Antibody Fv variants against a Didymodactylos carnosus 3'-5' exonuclease domain-containing protein

Target (residues unprefixed): MSAFRDGSSFEPQIVLIQISTYCKDYIKFTNEIDHHVMSTLNSITDNDNIVKIIHDCAQDIKYLRRDFNLLFTNVFDTKAGAKMLYSKSKYSFLLDKYFSIDTSELKDNYQCHDWLSRPYDRQTLLYAQLDCHFLIKIRAKLMYEI

Starting Fv (heavy chain H: and light chain L:, each numbered sequentially): VH: EVQLQQSGPELVKPGASVKMSCKASGYTFTSPKIHWVKQKPGQGLEWIGYIKINKGSAKYNEKFKGKATLTSDKSSSTAYMELSSLTSEDSAVYYCARWFPYGYWGQGTLVTVSA VL: DIVMTQSPATLSVTPGDRVSLSCRASQSIFGFVHWYRQKSHESPRLLIKYGNQLESGIPSRFSGSGSGSDFTLSINSVEPEDVGVYYCQNHFTKPVTFGSGTKLEIK

The two are predicted to dock like this:
């Protein structure tokens, strides 16, 4: 799971949520999701029997709770997991380490991107999708190594 | 406007080494990766590796480790590739390229290895 | 390494024809595919990036489609200047790999 925020430094708001399952990736604009869908998502996030995998989760969980009343239990933070094994812990490091994926040029381009500016071109959508797609496999890789 | 100017053609003997250059010019906000690509006559394209000019750090296709050495000079915005222990299999055109955010290619450097 | 398989190897056409060039990756590359045309004695020129984004200065008769592992370059109405070899490129994982090319020629 991943989320992008607007450019507000004082009152940032979640504008995009990316969710990956074993078989499908979802990219959702928060202004297009009704509260019934978000309530259903809460039944997953607040379920101790389901692991939620997030990279660097503290701020994402804070704003998702604030903006959508999403409660999280049983969270695996891949950044915390990476810190147990390596001197580097960025998501881009894990992508390169485990899958030989090099996103460094793309990541630099999107560091300060205005995620409110739509429609997204294909490059932008692909970057957003990659932010969560490999999290399940990354957790598996990290857990195998400890 | 980004331009990649490569050094001229080389005629070399087997067993020797050759070093070619790729000078990047034009406006850029980021530290570029300069990719290197081999093309044998009448054949396809094969990625050698890249170098980050400003950091001097390189990544290689495993196939070219030991054959190619990538270096840079950040003061002149120039990337270099040295090919060692040349054989006839090394006769090719060698391109440098900058692929992000746009696809810029140098004009190529022809290397001919002839006994 | 990701293998990029292009077909056909050669395509002979008449000006004005609509053509499609195929590129298949051996595993999903998420649309991190780029298309180049190389004219005789020239360096490759980028036509399409990320599977479907037309590069600036490239005529609108060129288009790209596909996702995952199957990609297509289309030329709506071939012109004589379109002769050359067309390559697809995997830029998702290292090593970067290219297809073997499709040679486009005019009858």
């Amino acid at each position: 799971m991943s989320a992008f925020r607007d450019g507000s430094s004082f009152e940032p708001q979640i504008v995009l949520i990316q969710i990956s399952t074993y078989c499908k990736d979802y990219i959702k604009f928060t202004n297009e999701i009704d509260h019934h869908v978000m309530s259903t998502l809460n039944s997953i996030t607040d379920n101790d029997n389901i692991v939620k995998i997030i990279h660097d989760c503290a701020q994402d969980i804070k704003y998702l709770r604030r903006d959508f009343n999403l409660l999280f239990t049983n969270v695996f933070d891949t950044k915390a997991g990476a810190k147990m094994l390596y001197s580097k812990s960025k998501y881009s490091f894990l992508l390169d380490k485990y899958f030989s994926i090099d996103t460094s040029e793309l990541k630099d381009n999107y560091q300060c991107h205005d995620w409110l500016s739509r429609p997204y071109d294909r490059q932008t959508l692909l970057y957003a999708q990659l932010d969560c797609h490999f999290l399940i496999k990354i957790r598996a890789k990290l857990m195998y190594e400890i | 406007e980004v331009q990649l100017q490569q050094s001229g053609p080389e005629l070399v003997k087997p067993g020797a080494s050759v070093k070619m250059s790729c000078k990047a010019s034009g406006y850029t906000f980021t530290s570029p990766k300069i990719h290197w690509v081999k093309q044998k006559p009448g054949q396809g394209l094969e990625w050698i590796g890249y170098i980050k000019i400003n950091k001097g750090s390189a990544k290689y296709n495993e196939k070219f480790k030991g054959k190619a050495t990538l270096t840079s000079d950040k003061s002149s915005s120039t990337a270099y590739m040295e090919l060692s222990s040349l054989t006839s299999e090394d006769s090719a055109v060698y391109y440098c390229a900058r692929w992000f955010p746009y696809g810029y290619w140098g004009q190529g450097t022809l290397v001919t290895v002839s006994a | 390494d990701i293998v990029m398989t292009q077909s056909p190897a050669t395509l002979s056409v008449t000006p004005g024809d609509r053509v499609s060039l195929s590129c298949r990756a051996s595993q999903s590359i998420f649309g991190f595919v780029h298309w180049y045309r190389q004219k005789s004695h020239e360096s490759p020129r980028l036509l399409i990036k990320y599977g479907n984004q037309l590069e600036s200065g490239i005529p609108s008769r060129f288009s790209g489609s596909g996702s995952g592992s199957d990609f297509t370059l289309s030329i709506n109405s071939v012109e004589p200047e379109d002769v050359g070899v067309y390559y697809c490129q995997n830029h998702f994982t290292k090593p970067v790999t290219f297809g073997s090319g499709t040679k486009l020629e005019i009858k």

All structures were computed rather than measured, so every effect on binding is a prediction.

The first variant introduced H:F100L/L:F30D into the starting template, where H:F100 packed against E105, L106 and N109, and L:F30 against Q129, L130, H133 and F134. Predicted call: far worse. The leucine retained only E105, and the aspartate merely grazed the target. Lost nonpolar packing and a charge beside a largely hydrophobic patch were likely costs.

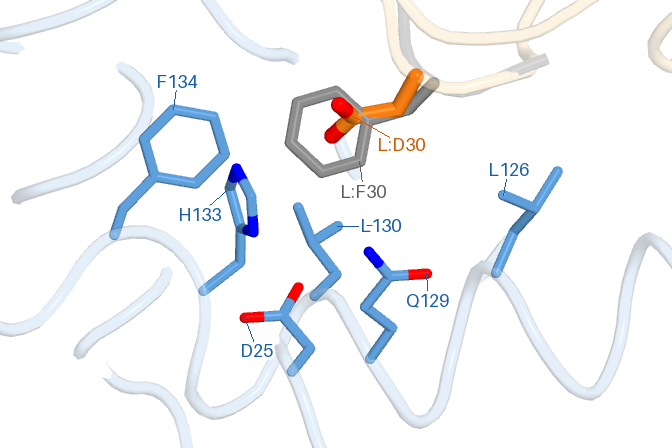
L:F30D with the old side chain in gray, the new in orange, and target residues including Q129, L130, H133 and F134 in blue. In every panel, a dashed line is a polar contact in that particular model; some don't hold up in repeat predictions, and the text doesn't count them.

L:F30N/L:Q53Y replaced the same light-chain phenylalanine and a glutamine that hydrogen-bonded to the backbone of R122 and Q123. The variant was a worse predicted binder than the template. The asparagine only brushed H133 and F134, and the tyrosine found no steady partner, so neither seemed to replace what was removed.

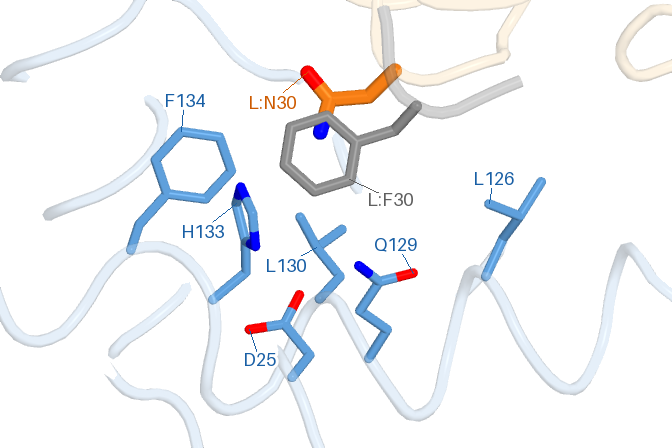
L:F30N beside target residues L126, H133 and F134.

H:G103Y/L:K94R changed a glycine with no stable contact and a lysine that formed a salt bridge with D96 and a backbone hydrogen bond with S100. With these edits the modelled complex was tighter, and it became the template. The arginine kept both interactions and also packed against S100, while H:K52 gained a salt bridge to D102. The broader guanidinium group may have suited this acidic edge, though H:Y103, still without a steady contact, could have helped indirectly.

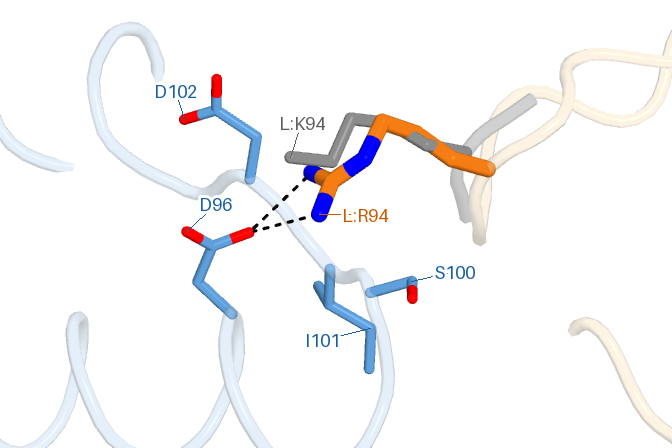
L:K94R with target residues D96, S100, I101 and D102.

In L:F30L/L:H91R, the outgoing phenylalanine lay against H133 and F134, and the histidine had no regular partner. Predicted call: better, and both edits were carried forward. The leucine packed against Q129 and H133, and the arginine formed a salt bridge with E105. Adding a charge pair while keeping L:30 nonpolar plausibly explained the gain.

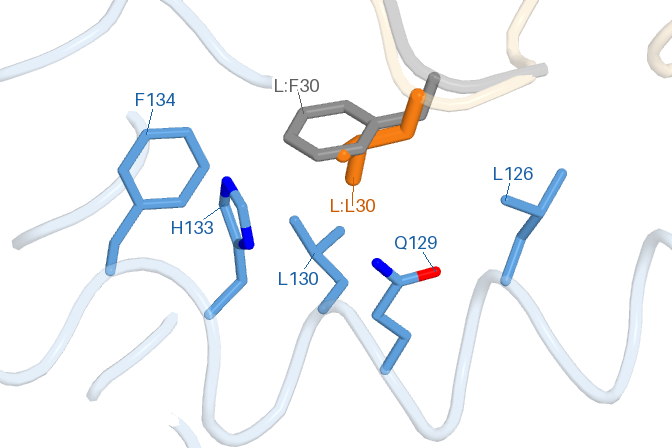
L:F30L near target residues Q129, H133 and F134.

H:Y50Q/L:G31A/L:R94N altered a tyrosine hydrogen-bonded to D102, a glycine skimming R122 and L126, and the arginine paired with D96. This variant was predicted to bind far worse than the template. The alanine packed against L126, but the glutamine scarcely reached D102 and the asparagine kept only the backbone bond to S100. Loosening the hold on both aspartates probably outweighed the added packing.

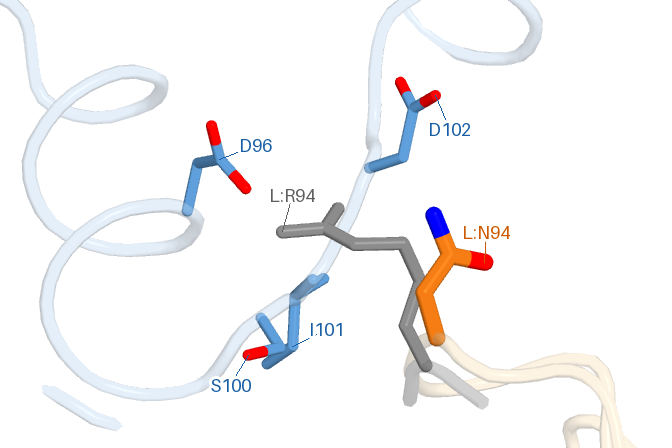
L:R94N with target residues D96, S100 and D102.

H:F100P/L:L30P/L:Q53Y replaced the ring on E105, L106 and N109, the leucine on Q129 and H133, and the glutamine bonded to R122 and Q123. With these edits, predicted binding was far weaker. No reliable pose emerged, leaving no contacts to interpret. Proline restricts the backbone and may have distorted the loops.

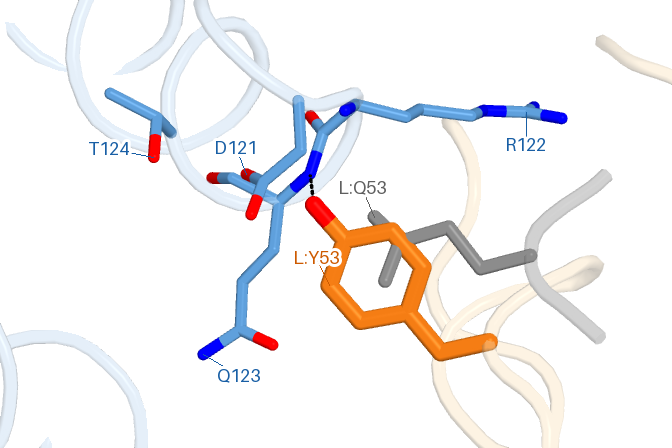
L:Q53Y beside target residues D121, R122 and Q123.

H:K33D/H:P101K/L:Q53T changed a lysine that paired with D102 and lay against E105, a proline without steady contacts, and that same glutamine. Predicted call: better, making this the template. H:D33 made a backbone hydrogen bond with E105, despite their like charges, while H:K101 and L:T53 only grazed the target. Nearby, H:K52 bonded to S104, H:K59 paired with D96, and H:Y50 packed against D102. The edited residues' own contacts explained little, so the benefit may have come from CDR-H2 settling against the target.

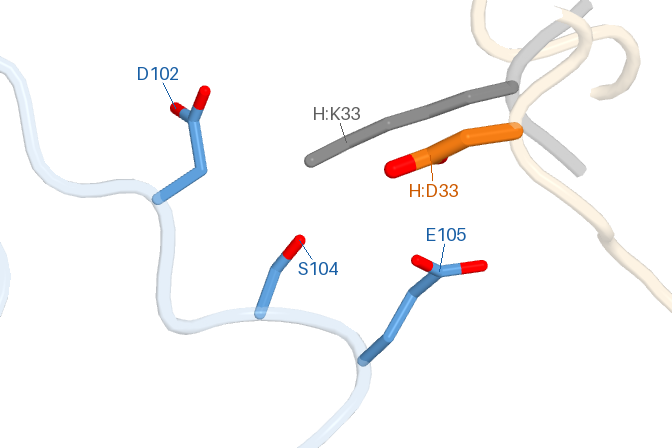
H:K33D with target residues D102, S104 and E105.

H:P32V/L:G51Y replaced residues that lightly touched E105 and R122, respectively. The variant was a far worse predicted binder than the template. The tyrosine packed against R122 and hydrogen-bonded to it, but the valine held no contact, and H:D33 lost its E105 packing and came near the like-charged D102. Losing the proline's rigidity or crowding the glycine site may have shifted the interface.

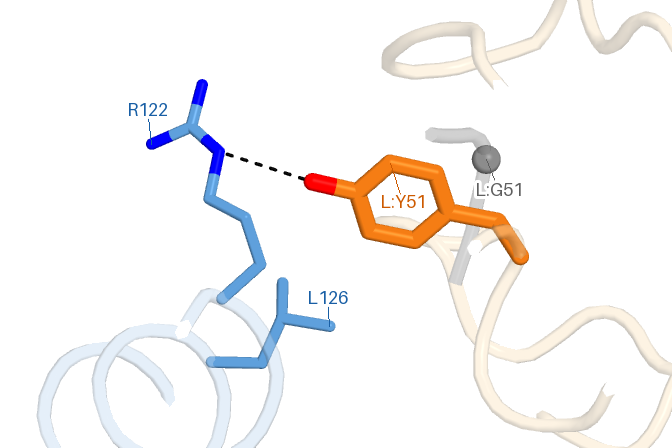
L:G51Y beside target residues R122 and L126.

L:Y50H/L:F92Y edited a tyrosine lying against R122, Q123 and L126 and a phenylalanine nestled among I101, L130 and F134. Once these were introduced, the modelled complex was far weaker. The histidine lost the R122 packing and the hydrogen bond to Q123, and L:Y92 retained only F134. A shorter ring at L:50 and a hydroxyl facing a hydrophobic patch could each have hurt.

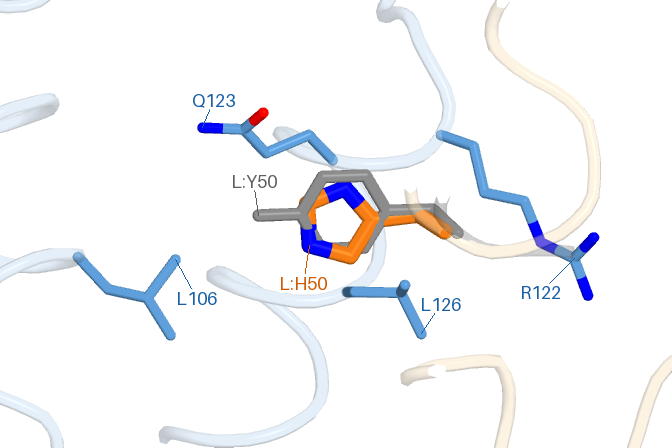
L:Y50H with target residues R122, Q123 and L126.

L:L30I/L:Y50K exchanged the leucine on Q129 and H133 along with the same tyrosine. Predicted call: far worse. The isoleucine packed against H133 and F134, whereas the lysine kept only Q123. A flexible cation near R122 was probably a poor substitute for a broad ring, though the isoleucine's share was unresolved.

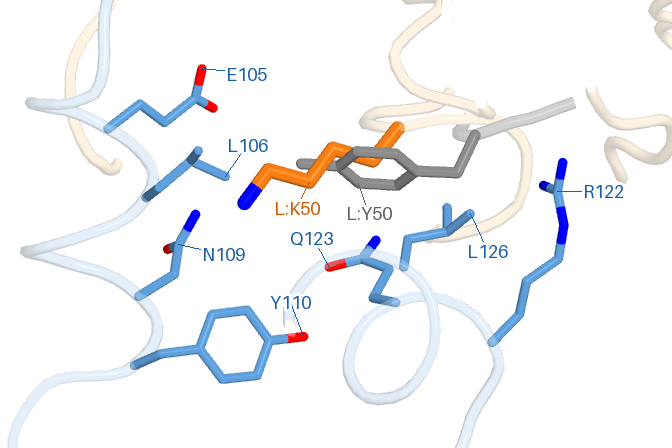
L:Y50K among target residues including R122, Q123 and L126.

H:F100G/L:N52S removed the ring on E105, L106 and N109 and shortened an asparagine resting on R122. This variant was expected to bind worse than the template. Both new residues made only glancing contact. L:Y50 picked up E105 and L106, apparently too little to offset the lost packing.

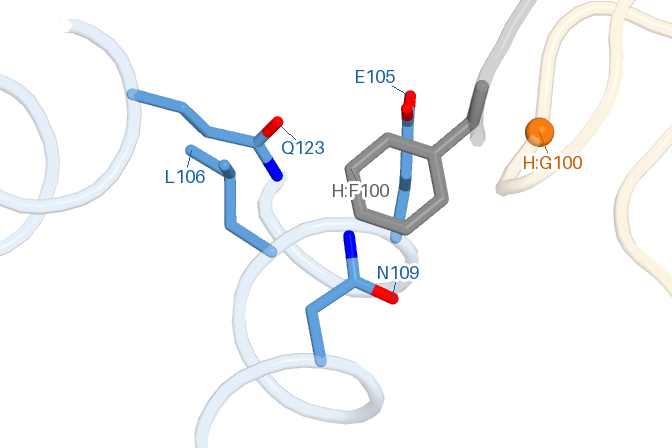
H:F100G with target residues E105, L106 and N109.

L:F32Y/L:R94Y changed a phenylalanine on L106 and L126 and the arginine that now paired with both D96 and D102. With the tyrosines in place, the computed complex was far weaker. L:Y32 kept its packing and bonded to the L126 backbone, and L:Y94 hydrogen-bonded to D102, but the arginine's salt bridges were gone. Neutral hydrogen bonds seemed unable to replace charge pairing here.

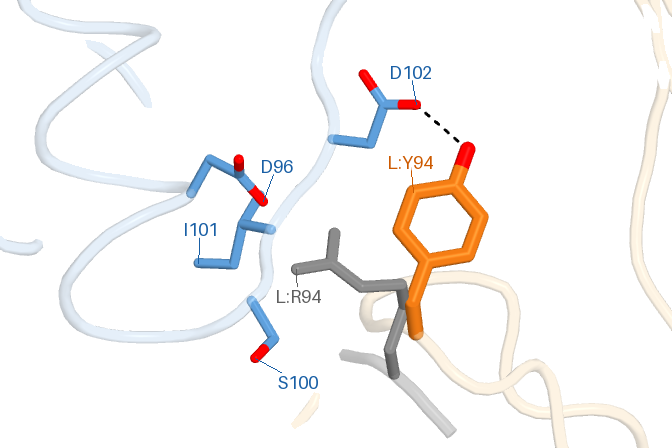
L:R94Y near target residues D96, S100 and D102.

H:F100H/L:Y50R replaced the heavy-chain ring on E105, L106 and N109 and the light-chain ring on R122, Q123 and L126. Predicted call: far worse. The histidine bonded to D108, and the arginine held Q123 and paired with E105. Neither packed against L106 or L126, suggesting that polar gains did not repay the lost hydrophobic contact.

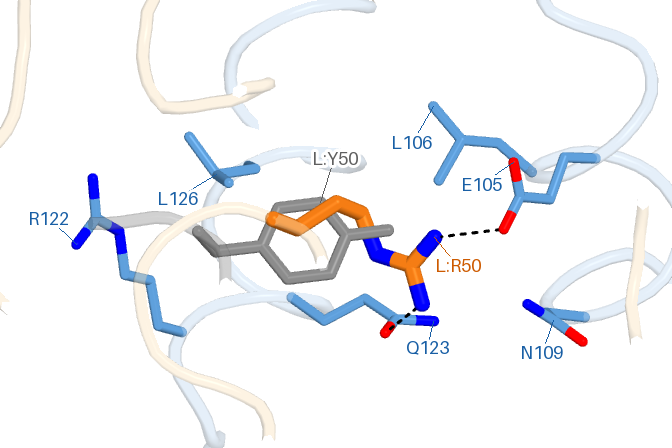
L:Y50R with target residues E105, R122, Q123 and L126.

H:F100Y/L:N52Y altered that heavy-chain ring again, together with the asparagine on R122. The variant was modelled as a far worse binder than the template. H:Y100 kept E105 and bonded to D108 but left L106 and N109, while L:Y52 added a hydrogen bond to R122. H:Y50 also lost its bond to D102, so accommodating the larger side chains may have displaced the binder.

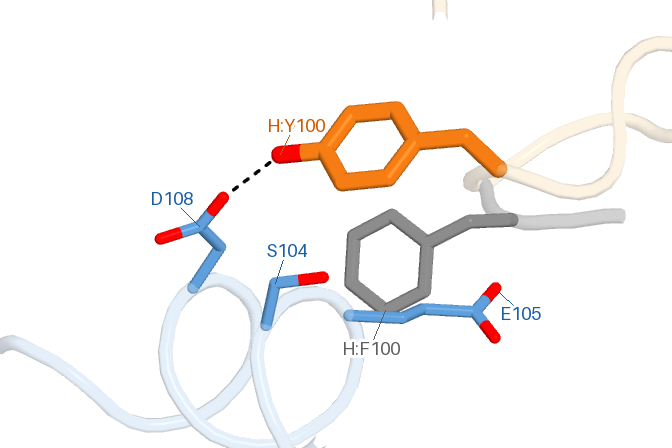
H:F100Y near target residues S104, E105 and D108, with the old binder laid onto the new pose.

H:F100S/L:F92L substituted the same ring and the phenylalanine among I101, L130 and F134. When these edits were introduced, the predicted complex was weaker. The serine just brushed D108, and the leucine reached only I101. The smaller side chains probably covered too little nonpolar surface.

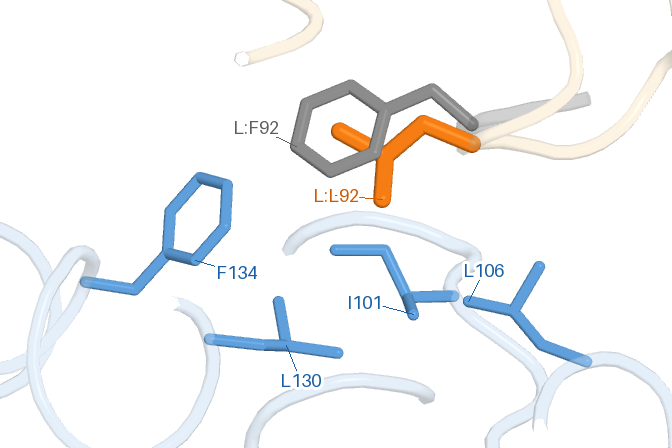
L:F92L with target residues I101, L130 and F134.

H:F100L/L:Y50P again replaced the rings whose contacts included L106 and L126, respectively. Predicted call: far worse. The leucine lay against D108 instead, the proline hardly met Q123 and L126, and L:G66 lost its backbone bond with R122. Lost aromatic packing, perhaps with a distorted CDR-L2, was the likely cause.

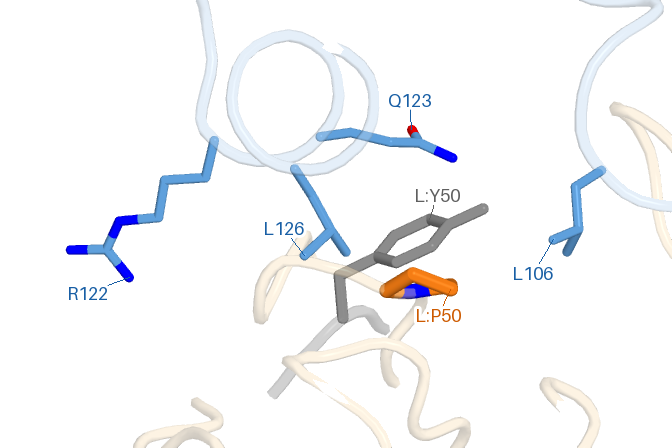
L:Y50P beside target residues R122, Q123 and L126.

H:D33R/L:F32Y changed the aspartate against E105 and the phenylalanine on L106 and L126. This variant was a worse predicted binder than the template. The arginine paired with D102 and bonded to S104, and the tyrosine again bonded to the L126 backbone. However, H:K52 lost its bond to S104, H:K59 its bridge to D96, and H:Y50 its packing on D102. The arginine may have competed with CDR-H2, although a cost from L:F32Y could not be excluded.

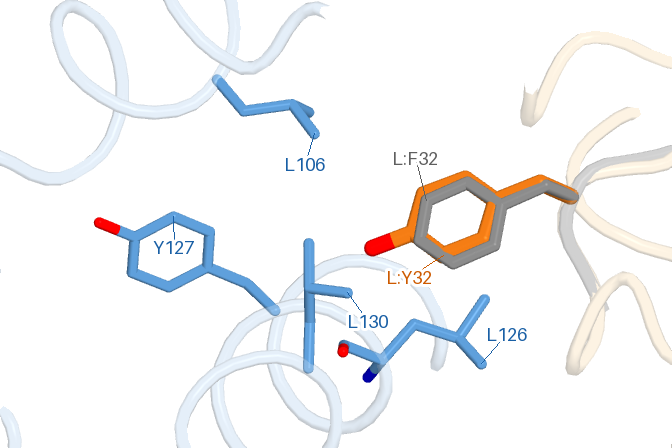
L:F32Y with target residues L106, L126, Y127 and L130.

The best design overall carried H:K33D/H:P101K/H:G103Y and L:F30L/L:Q53T/L:H91R/L:K94R, and was predicted to bind far better than the start, with a confidently modelled interface.

Final Fv: VH: EVQLQQSGPELVKPGASVKMSCKASGYTFTSPDIHWVKQKPGQGLEWIGYIKINKGSAKYNEKFKGKATLTSDKSSSTAYMELSSLTSEDSAVYYCARWFKYYYWGQGTLVTVSA VL: DIVMTQSPATLSVTPGDRVSLSCRASQSILGFVHWYRQKSHESPRLLIKYGNTLESGIPSRFSGSGSGSDFTLSINSVEPEDVGVYYCQNRFTRPVTFGSGTKLEIK

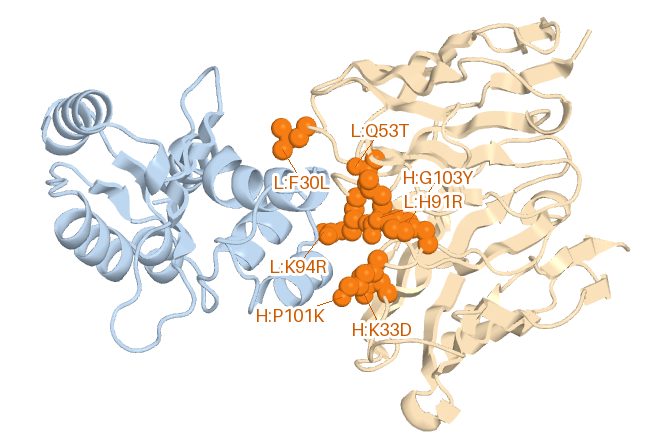
The final complex, with the target in pale blue, the binder in pale orange, and side chains that differ from the start as orange spheres.

Because edits always came in groups, preferences at single positions remained inferences. Opposite the target's acidic D96, D102 and E105, the predictions favored long cationic side chains at L:R94, H:K59 and L:R91, supported by hydrogen bonds from H:Y50 to D102 and H:K52 to S104. Placement seemed to matter as well as charge, since designs with aspartate at H:33 outranked those with lysine or arginine.

Across the nonpolar surface, the predictions favored phenylalanine at H:100 against L106, at L:32 against L106 and L126, and at L:92 against I101, L130 and F134. They also favored tyrosine at L:50 along R122, Q123 and L126, and leucine at L:30 beside H133. Changes to avoid were shrinking these rings or making them more polar, putting a polar residue at L:30, neutralizing L:94, adding bulk at L:51 to L:53, and placing proline at contact positions. New hydrogen bonds repeatedly failed to rescue predicted binding when aromatic packing or the L:94 salt bridges were lost.